A nanobody against a DUF3461 family protein: how each swap changed the modeled interface

Target, a DUF3461 family protein from Oceanisphaera: MSDFPTLIAMGIENTRAIARFKVCHTSTEDQLKIYFHPAQDGCQPASLKFGFSHQDDKTVLGQALSELHLLLGEEPSTTDAKLAIAENLTNLEQVMHAKMEEIRQRLASL
Starting binder, a nanobody: QVQLQESGGGLVQAGGSLRLSCAASGSSISGKIMGWYRQAPGKQREFVAISYRSMRRYAGSVKGRFTISRDNAKNTVYLQMNSLEPEDTAVYYCNVLLGSTLYWGQGTQVTVSA

The two are predicted to dock like this:
Amino acid sequence: MSDFPTLIAMGIENTRAIARFKVCHTSTEDQLKIYFHPAQDGCQPASLKFGFSHQDDKTVLGQALSELHLLLGEEPSTTDAKLAIAENLTNLEQVMHAKMEEIRQRLASL
Amino acid sequence: QVQLQESGGGLVQAGGSLRLSCAASGSSISGKIMGWYRQAPGKQREFVAISYRSMRRYAGSVKGRFTISRDNAKNTVYLQMNSLEPEDTAVYYCNVLLGSTLYWGQGTQVTVSA
């Protein structure tokens, strides 16, 4: 089981080699740039850039950002923090509604 | 629940070609990240190629020789491997990202002899 399935799916072999990341917003796409620690074999420091068209949904980008924040322990920017909090609130609301409905059903069956 | 079945592996001489297939069942692959990884004996799993919508990315060691493609109607992803070298010998695995879960196939052996 992978702790970071989206990053692995994007072709990042060693997530522990990730040093930092950045999102750049252009008029046509969002660009996720991932920077790696220097390789021990003397290769140049590597970075990867992934483009996500504004025409596409943001599911993969959002999942990648969530995994990167967990991996690096970084606080998101103010804009990223608002988006993450909104997603967390939505998820919590859905879980709470499901739990409340379960409790109501138990009460009705007494 | 998705199941991935790789096929097309085998023994081939250096300079030859193989086409790997990865058929998915139980879920559509349309719009999903799918990819190929490989693992040679005594080595760590290595990225080979990914496909996501119009984006295709390859490991540097296979760029120009390998091509990933997909057929959403057949729910299948392919890896065309040309100009094979003995260093390409490995078990090749396909994967798909569904939601936040990465699913793997069982792998197919590719052996390239000198």

Residues in both chains are numbered sequentially along the sequences shown, so the nanobody numbers follow no antibody scheme. The effects on binding described here are estimates from modeled structures, and none has been tested in the laboratory.

The binder sat on a mixed surface of the target. One part was a greasy helical patch made by Pro5, Thr6, Ile8, Ala9 and Met10, running into a loop at Gly11 to Glu13. Beside it lay a strand, Leu48 to Ser53, with Phe50 and Phe52 exposed, then an acidic loop carrying Asp56 and Asp57, and a helix containing Val60 and Gln63. Glu87 stood at the edge.

In the starting model, the first binding loop (CDR1) placed Ile33 against Ala9 and Val60. CDR2 supplied Ile50 against Met10, Tyr52 against Phe52 and Val60, Arg53 beside the two aspartates, and Met55 and Arg57 near Phe50. CDR3 set Leu97 and Leu102 on the helical patch, while the backbone of Gly99 hydrogen-bonded to Gln63. From the framework, Tyr37 and Phe47 held the Ile8 to Glu13 stretch, although the binder's Glu46 lay close to the target's Glu13, a pairing of like charges.

The first candidate carried one swap in CDR1, isoleucine 33 to leucine. The isoleucine had rested on Ala9 and Val60. Predicted affinity was higher, and leucine 33 became part of the baseline. In the new model it touched Ala9 and Met10. Both side chains are greasy and equal in size, so the gain probably came from the different branching, which seemed to suit this pocket.

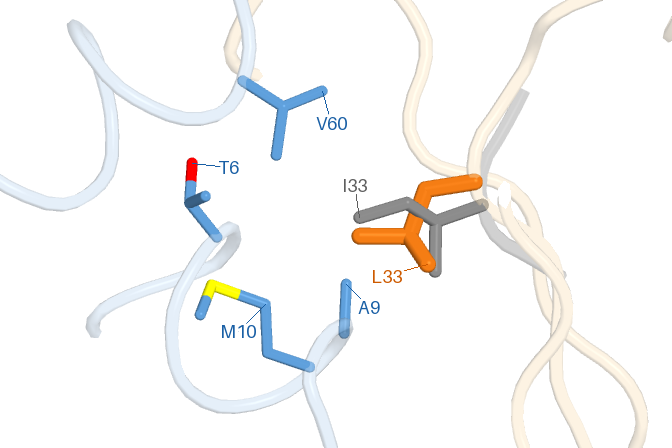
Isoleucine 33 to leucine, with the old side chain in gray, the new one in orange and the target's Thr6, Ala9, Met10 and Val60 in blue. Here and below, any dashes link polar atoms that lie close in one sampled model; a bond that most other predictions lack is treated as absent in the text.

The next candidate made four swaps: leucine 33 to methionine, tyrosine 52 to leucine, arginine 53 to aspartate and arginine 57 to proline. Tyr52 had lain on Phe52 and Val60, Arg53 had formed salt bridges with Asp56 and Asp57, and the side chain of Arg57 had hydrogen-bonded to the backbone of Gly11 while covering Leu48 and Phe50. The combination was predicted to bind far more weakly, and the baseline stood. The modeling gave no trustworthy pose, so new contacts could not be read. An aspartate facing two target aspartates would be expected to repel them, but the four effects cannot be separated.

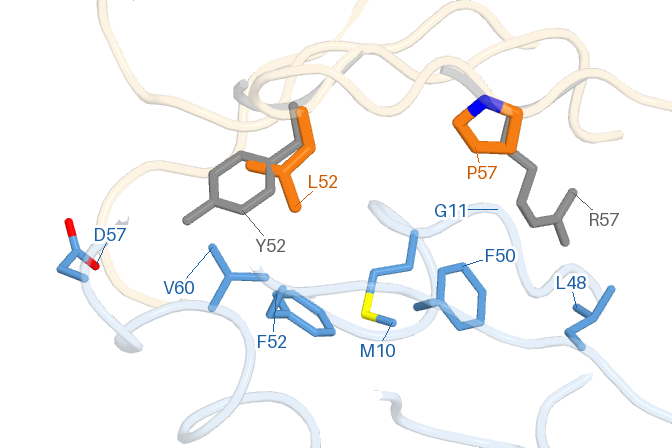
Arginine 57 to proline and tyrosine 52 to leucine, laid onto the earlier design's pose near Met10, Gly11, Leu48, Phe50, Phe52, Asp57 and Val60.

Another set of four followed: arginine 53 to glycine, methionine 55 to leucine, arginine 57 to glutamine and, in CDR3, serine 100 to arginine. Met55 had covered Phe50, and Ser100 had only brushed Pro5 and Gln63; the two arginines had the contacts just described. Together the swaps were expected to help, and all four joined the baseline. Gly53 gave up the salt bridges and scarcely reached Asp56. Leu55 touched both Phe50 and Phe52, Gln57 kept only Phe50, and Arg100 lay on Gln63 and paired with Glu87. Tyr52 also gained a side-chain hydrogen bond to the backbone of Asp57. The new charge pair at Glu87 may have contributed, but no single swap can claim the gain.

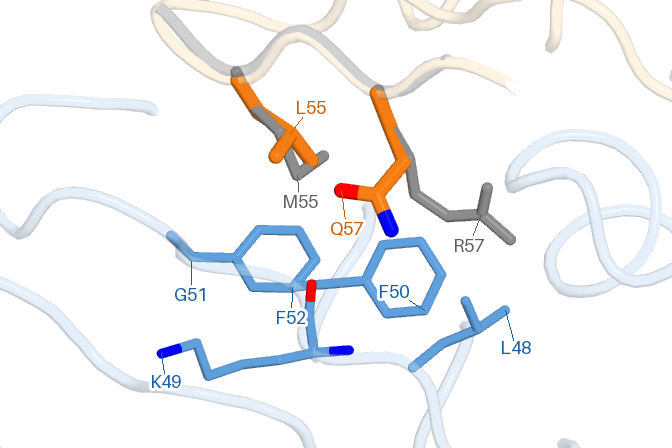
Arginine 57 to glutamine and methionine 55 to leucine, with the old binder laid onto the new pose near Leu48, Lys49, Phe50, Gly51 and Phe52.

Leucine 102 to phenylalanine was then tried alone. This CDR3 leucine sat on Ile8 and Ala9. Predicted affinity was much lower, and the baseline was kept. No dependable pose emerged. Phenylalanine is just as greasy but bulkier, which suggests that space, rather than polarity, was the limit here.

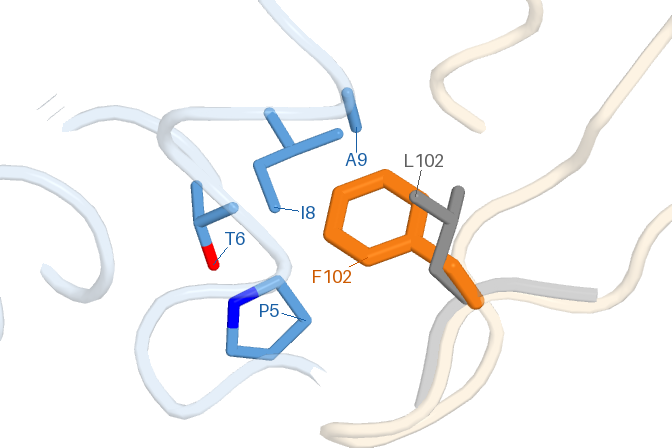
Leucine 102 to phenylalanine, laid onto the earlier design's pose near Pro5, Thr6, Ile8 and Ala9.

In CDR2, isoleucine 50 to aspartate changed a residue that lay between Met10 and Phe50. The candidate was predicted to bind far more weakly, so isoleucine stayed. The model could not place the variant with confidence. The likely reason is simple: a negative charge is poorly suited to a spot lined by two greasy side chains.

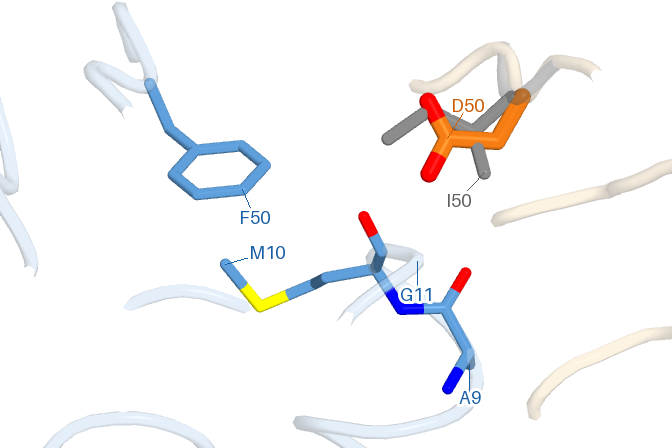
Isoleucine 50 to aspartate, laid onto the earlier design's pose near Ala9, Met10, Gly11 and Phe50.

Serine 54 to arginine came next, also in CDR2. Serine 54 had hydrogen-bonded to Asp56 through both its backbone and its side chain. Predicted affinity was essentially unchanged, and the baseline kept its serine. Arg54 retained the backbone hydrogen bond, formed a salt bridge with Asp56 and reached Gln55. The added charge pair suited the acidic loop on paper, yet it brought no predicted gain, and the contacts do not show why.

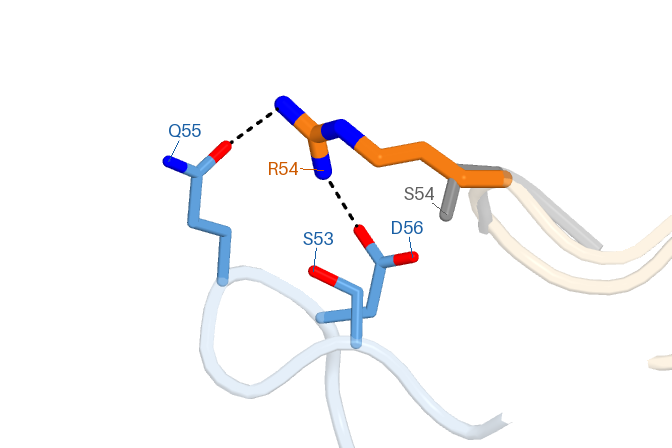
Serine 54 to arginine, near the target's Ser53, Gln55 and Asp56.

A single swap then returned position 33 to its original residue, leucine to isoleucine, now alongside the other accepted changes. Leu33 was touching Ala9, Met10 and Val60. The change was expected to hurt badly, and leucine was retained. Ile33 touched the same three residues, but elsewhere Phe47 lost its packing on Glu13 and Ile50 lost Phe50. The difference in side-chain shape may have disturbed these neighbors, though the contacts do not fully account for so large a drop.

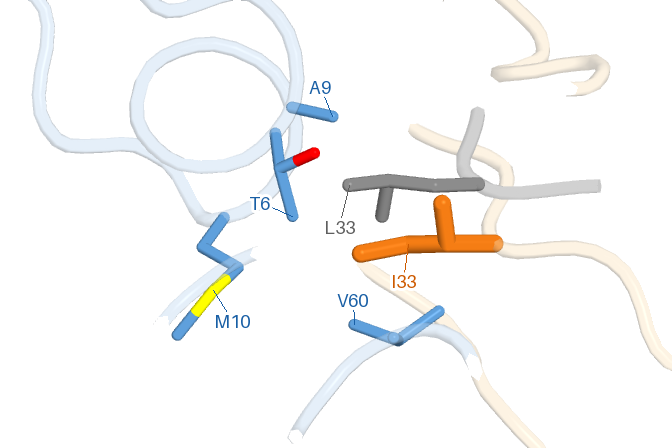
Leucine 33 to isoleucine, near Thr6, Ala9, Met10 and Val60.

Four swaps came together in the next candidate: glycine 53 to serine, serine 54 to arginine, glutamine 57 to arginine and arginine 100 to proline. In the baseline, Gly53 did little, Ser54 bonded to Asp56, Gln57 lay on Phe50, and Arg100 held Gln63 and Glu87. Predicted affinity was lower, and none was adopted. Ser53 gained a hydrogen bond to Asp56, and the side chain of Arg57 gained one to the backbone of Lys49. Arg54, however, made no lasting contact, and Pro100 touched Asn91 instead of its former partners. Losing the charge pair with Glu87 may have contributed, but the group does not isolate it.

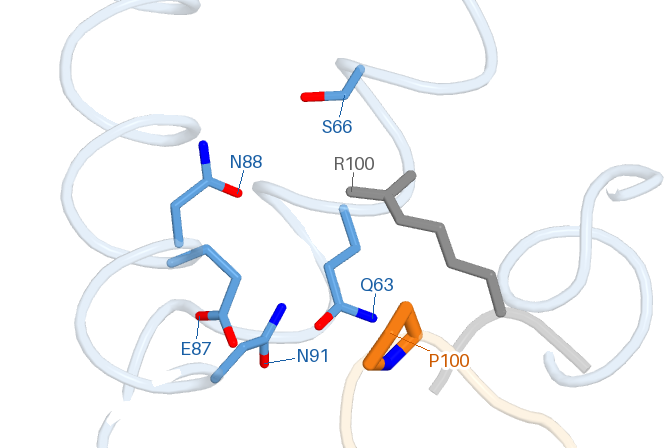
Arginine 100 to proline, near Gln63, Ser66, Glu87, Asn88 and Asn91.

Tyrosine 52 to tryptophan tested a larger aromatic ring in CDR2. The tyrosine lay on Phe52 and Val60, and its side chain hydrogen-bonded to the backbone of Asp57, Thr59 and Val60. The candidate was predicted to bind much more weakly, and tyrosine stayed. Trp52 still covered Phe52 and Val60 and added Asp57, but those hydrogen bonds were gone. Leu33, Phe47 and Ile50 each lost a contact as well. Tryptophan has no hydroxyl group, so the missing polar contacts are a reasonable explanation.

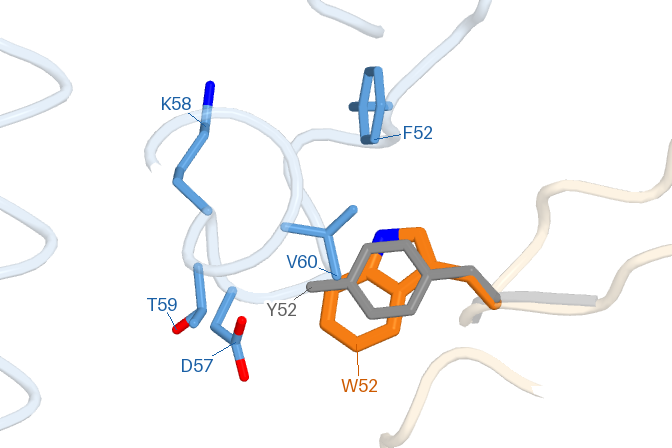
Tyrosine 52 to tryptophan, near Phe52, Asp57, Lys58, Thr59 and Val60.

Threonine 101 to valine altered a CDR3 residue with no steady contact to the target. The prediction was level with the baseline, which was left as it was. Val101 made no steady contact either, which fits the flat result.

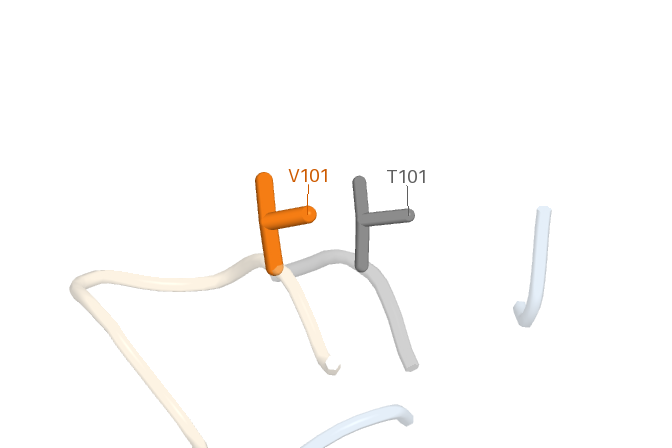
Threonine 101 to valine, with no target residue close enough to be drawn.

Serine 30 to arginine, in CDR1, also concerned a residue without lasting target contact. Predicted affinity again hardly moved, and serine remained. Arg30 found no partner; the only listed change was that Tyr37 no longer packed on Gly11. A charge that meets nothing on the target would be expected to add little.

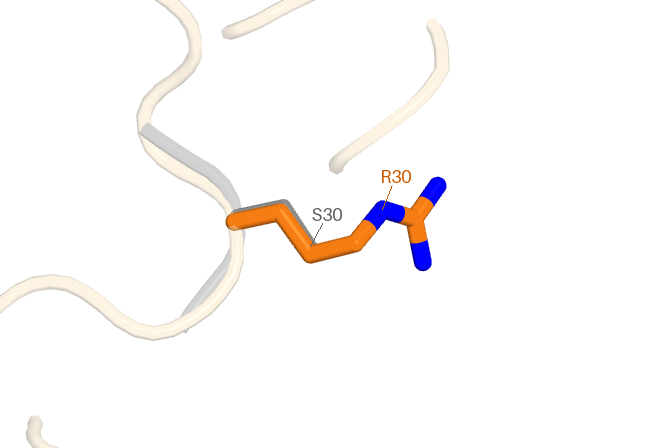
Serine 30 to arginine, with the old binder laid onto the new pose and no target residue close enough to be drawn.

The following candidate combined glycine 31 to tyrosine, tyrosine 52 to phenylalanine, leucine 55 to phenylalanine and arginine 100 to glycine. Gly31 had no steady contact, Leu55 covered Phe50 and Phe52, and Tyr52 and Arg100 had the roles already described. The group was expected to hurt severely, and the baseline held. The resulting pose was too uncertain to interpret. Phenylalanine 52 lacks tyrosine's hydroxyl and glycine 100 lacks a charge, so both could have cost polar contacts, but the shares are unknown.

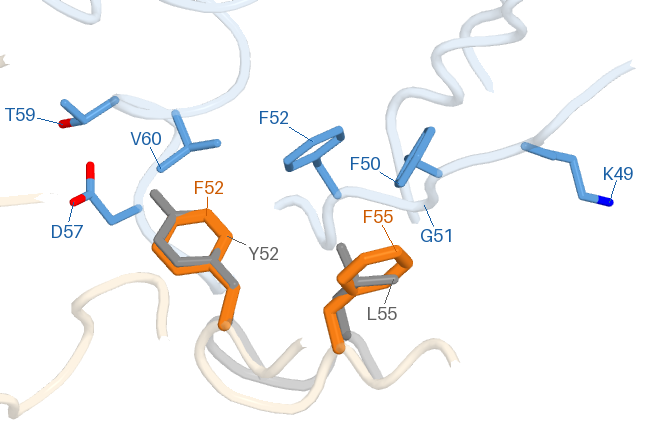
Tyrosine 52 to phenylalanine and leucine 55 to phenylalanine, laid onto the earlier design's pose near Lys49, Phe50, Gly51, Phe52, Asp57, Thr59 and Val60.

Leucine 102 to tyrosine revisited the CDR3 residue that rested on Ile8 and Ala9. Predicted affinity was far lower, and leucine was kept. Once more the binding mode could not be resolved. As with phenylalanine, an aromatic ring was probably too bulky for this site.

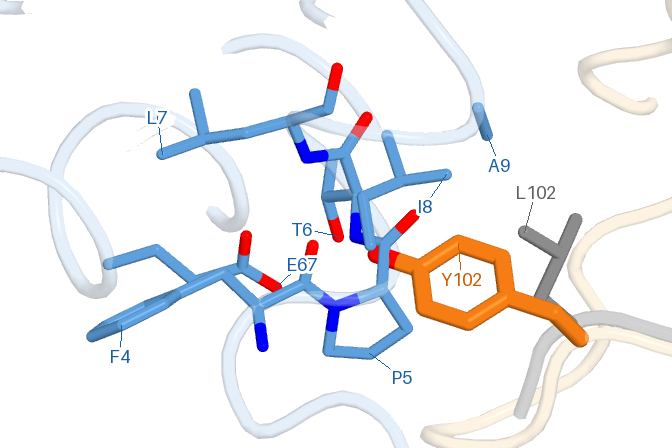
Leucine 102 to tyrosine, laid onto the earlier design's pose near Phe4, Pro5, Thr6, Leu7, Ile8, Ala9 and Glu67.

Next, leucine 33 to isoleucine, isoleucine 50 to glutamine, tyrosine 52 to tryptophan and leucine 102 to arginine were made together, replacing four residues at the center of the interface. The candidate was predicted to bind far more weakly and was set aside. It yielded no reliable contacts. The swaps at 33 and 52 had each hurt badly alone; polar glutamine and charged arginine on greasy surfaces may have added to the loss.

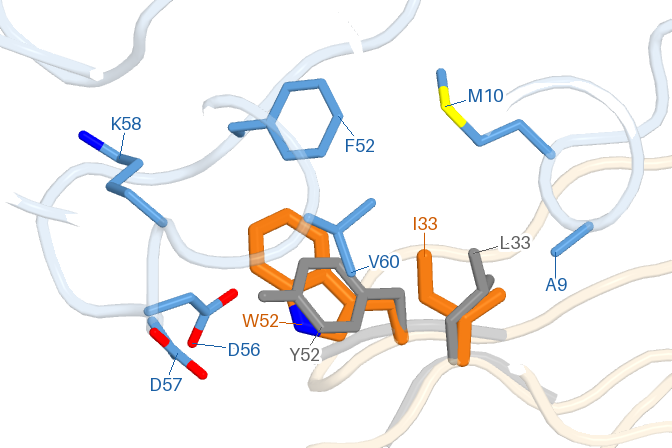
Tyrosine 52 to tryptophan and leucine 33 to isoleucine, laid onto the earlier design's pose near Ala9, Met10, Phe52, Asp56, Asp57, Lys58 and Val60.

Another group joined leucine 33 to aspartate, glycine 53 to asparagine, leucine 55 to lysine and leucine 97 to tyrosine. Leu97, in CDR3, had lain on Pro5, Thr6 and Ala9. Predicted affinity fell steeply, and the baseline was unchanged. The model did not commit to a pose. Charges at 33 and 55 would sit poorly against greasy neighbors, but the effect of tyrosine 97 cannot be singled out.

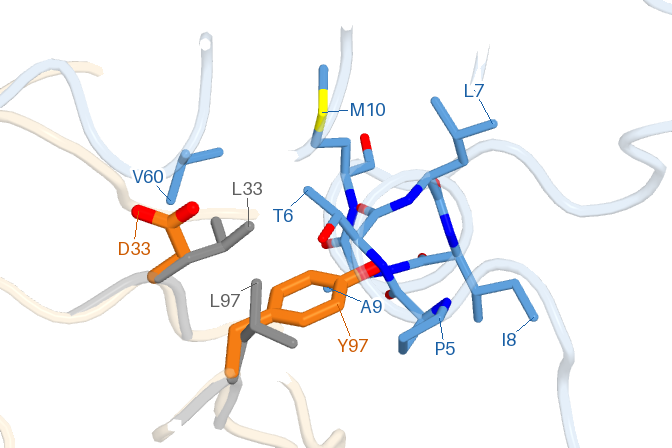
Leucine 97 to tyrosine and leucine 33 to aspartate, laid onto the earlier design's pose near Pro5, Thr6, Leu7, Ile8, Ala9, Met10 and Val60.

Leucine 33 to arginine, tyrosine 52 to phenylalanine, glycine 99 to serine and arginine 100 to tyrosine formed the next candidate. Gly99 had been bonding to Gln63 through its backbone. The set was expected to hurt greatly, and nothing was carried forward. Its placement on the target was unclear. A charged arginine among Ala9, Met10 and Val60 is one plausible problem, and the loss of positive charge opposite Glu87 is another.

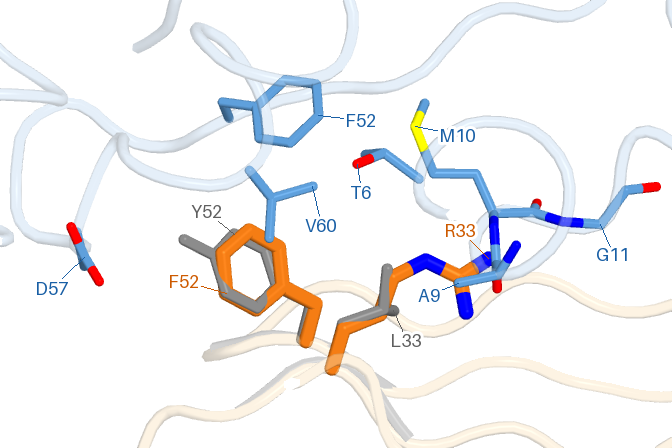
Tyrosine 52 to phenylalanine and leucine 33 to arginine, laid onto the earlier design's pose near Thr6, Ala9, Met10, Gly11, Phe52, Asp57 and Val60.

Glycine 31 to leucine, leucine 33 to alanine, tyrosine 52 to glutamate and serine 54 to arginine were then combined. The candidate was predicted to bind much more weakly, and the baseline persisted. Again no contacts could be trusted. Arginine 54 had been neutral alone, so suspicion falls more on the others: alanine offers less greasy surface at 33, and glutamate brings negative charge near Asp57.

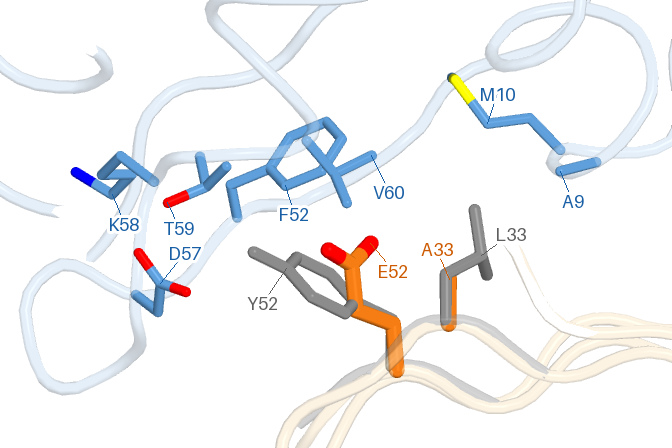
Tyrosine 52 to glutamate and leucine 33 to alanine, laid onto the earlier design's pose near Ala9, Met10, Phe52, Asp57, Lys58, Thr59 and Val60.

One more candidate restored the starting residues at four positions: leucine 33 to isoleucine, leucine 55 to methionine, glutamine 57 to arginine and arginine 100 to serine. Predicted affinity was lower, and the baseline was not replaced. Ile33 kept its three contacts. Met55 lost Phe52, and Ser100 gave up the salt bridge with Glu87. Arg57 regained Leu48 and side-chain hydrogen bonds to the backbone of Met10 and Gly11, without rescuing the design. The lost charge pair and the swap at 33 are both plausible causes, although their shares remain unresolved.

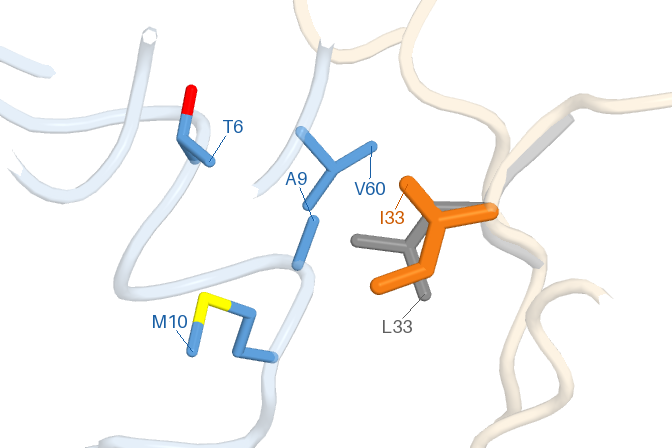
Leucine 33 to isoleucine, near Thr6, Ala9, Met10 and Val60.

The best design was therefore the baseline set by the third candidate, with leucine 33, glycine 53, leucine 55, glutamine 57 and arginine 100. Its predicted affinity was much higher than the starting binder's, and confidence in its modeled interface was moderate.

Final binder: QVQLQESGGGLVQAGGSLRLSCAASGSSISGKLMGWYRQAPGKQREFVAISYGSLRQYAGSVKGRFTISRDNAKNTVYLQMNSLEPEDTAVYYCNVLLGRTLYWGQGTQVTVSA

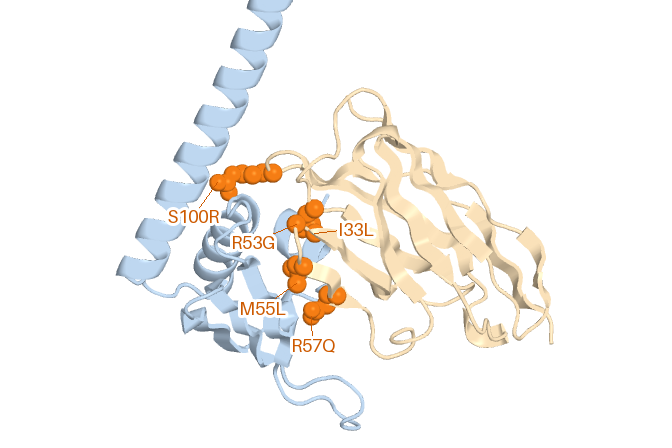
The whole final complex, with the target in pale blue, the binder in pale orange and the side chains that differ from the start as orange spheres.

Taken together, the predictions favored a binder with a greasy core and a few well-placed polar contacts. Position 33 called for leucine against Ala9, Met10 and Val60; even isoleucine was much worse when tested alone in the final background. Position 50 wanted a greasy residue such as isoleucine beside Met10 and Phe50, and aspartate there was strongly disfavored. Position 102 favored leucine on Ile8 and Ala9, with phenylalanine and tyrosine both apparently too large. Position 52 favored tyrosine, which combined an aromatic surface for Phe52 and Val60 with hydrogen bonds to the target's backbone; tryptophan kept the first but lost the second.

Other lessons are softer because the swaps came in groups. Leucine 55 suited the two exposed phenylalanines, and arginine 100 offered a positive charge to Glu87; every group that removed that arginine was predicted to do worse. Glycine 53 and glutamine 57 belonged to the improved set, so salt bridges to Asp56 and Asp57 from position 53 appeared dispensable, but neither swap was tested alone. Leucine 97 and the backbone contact of glycine 99 are best preserved, since their replacements appeared only in groups that failed. Position 54 accepted serine or arginine beside Asp56, while positions 30 and 101 tolerated change without improving the prediction. What the predictions most clearly advise against is charge in the greasy core, bulky rings at 102 and the loss of tyrosine at 52.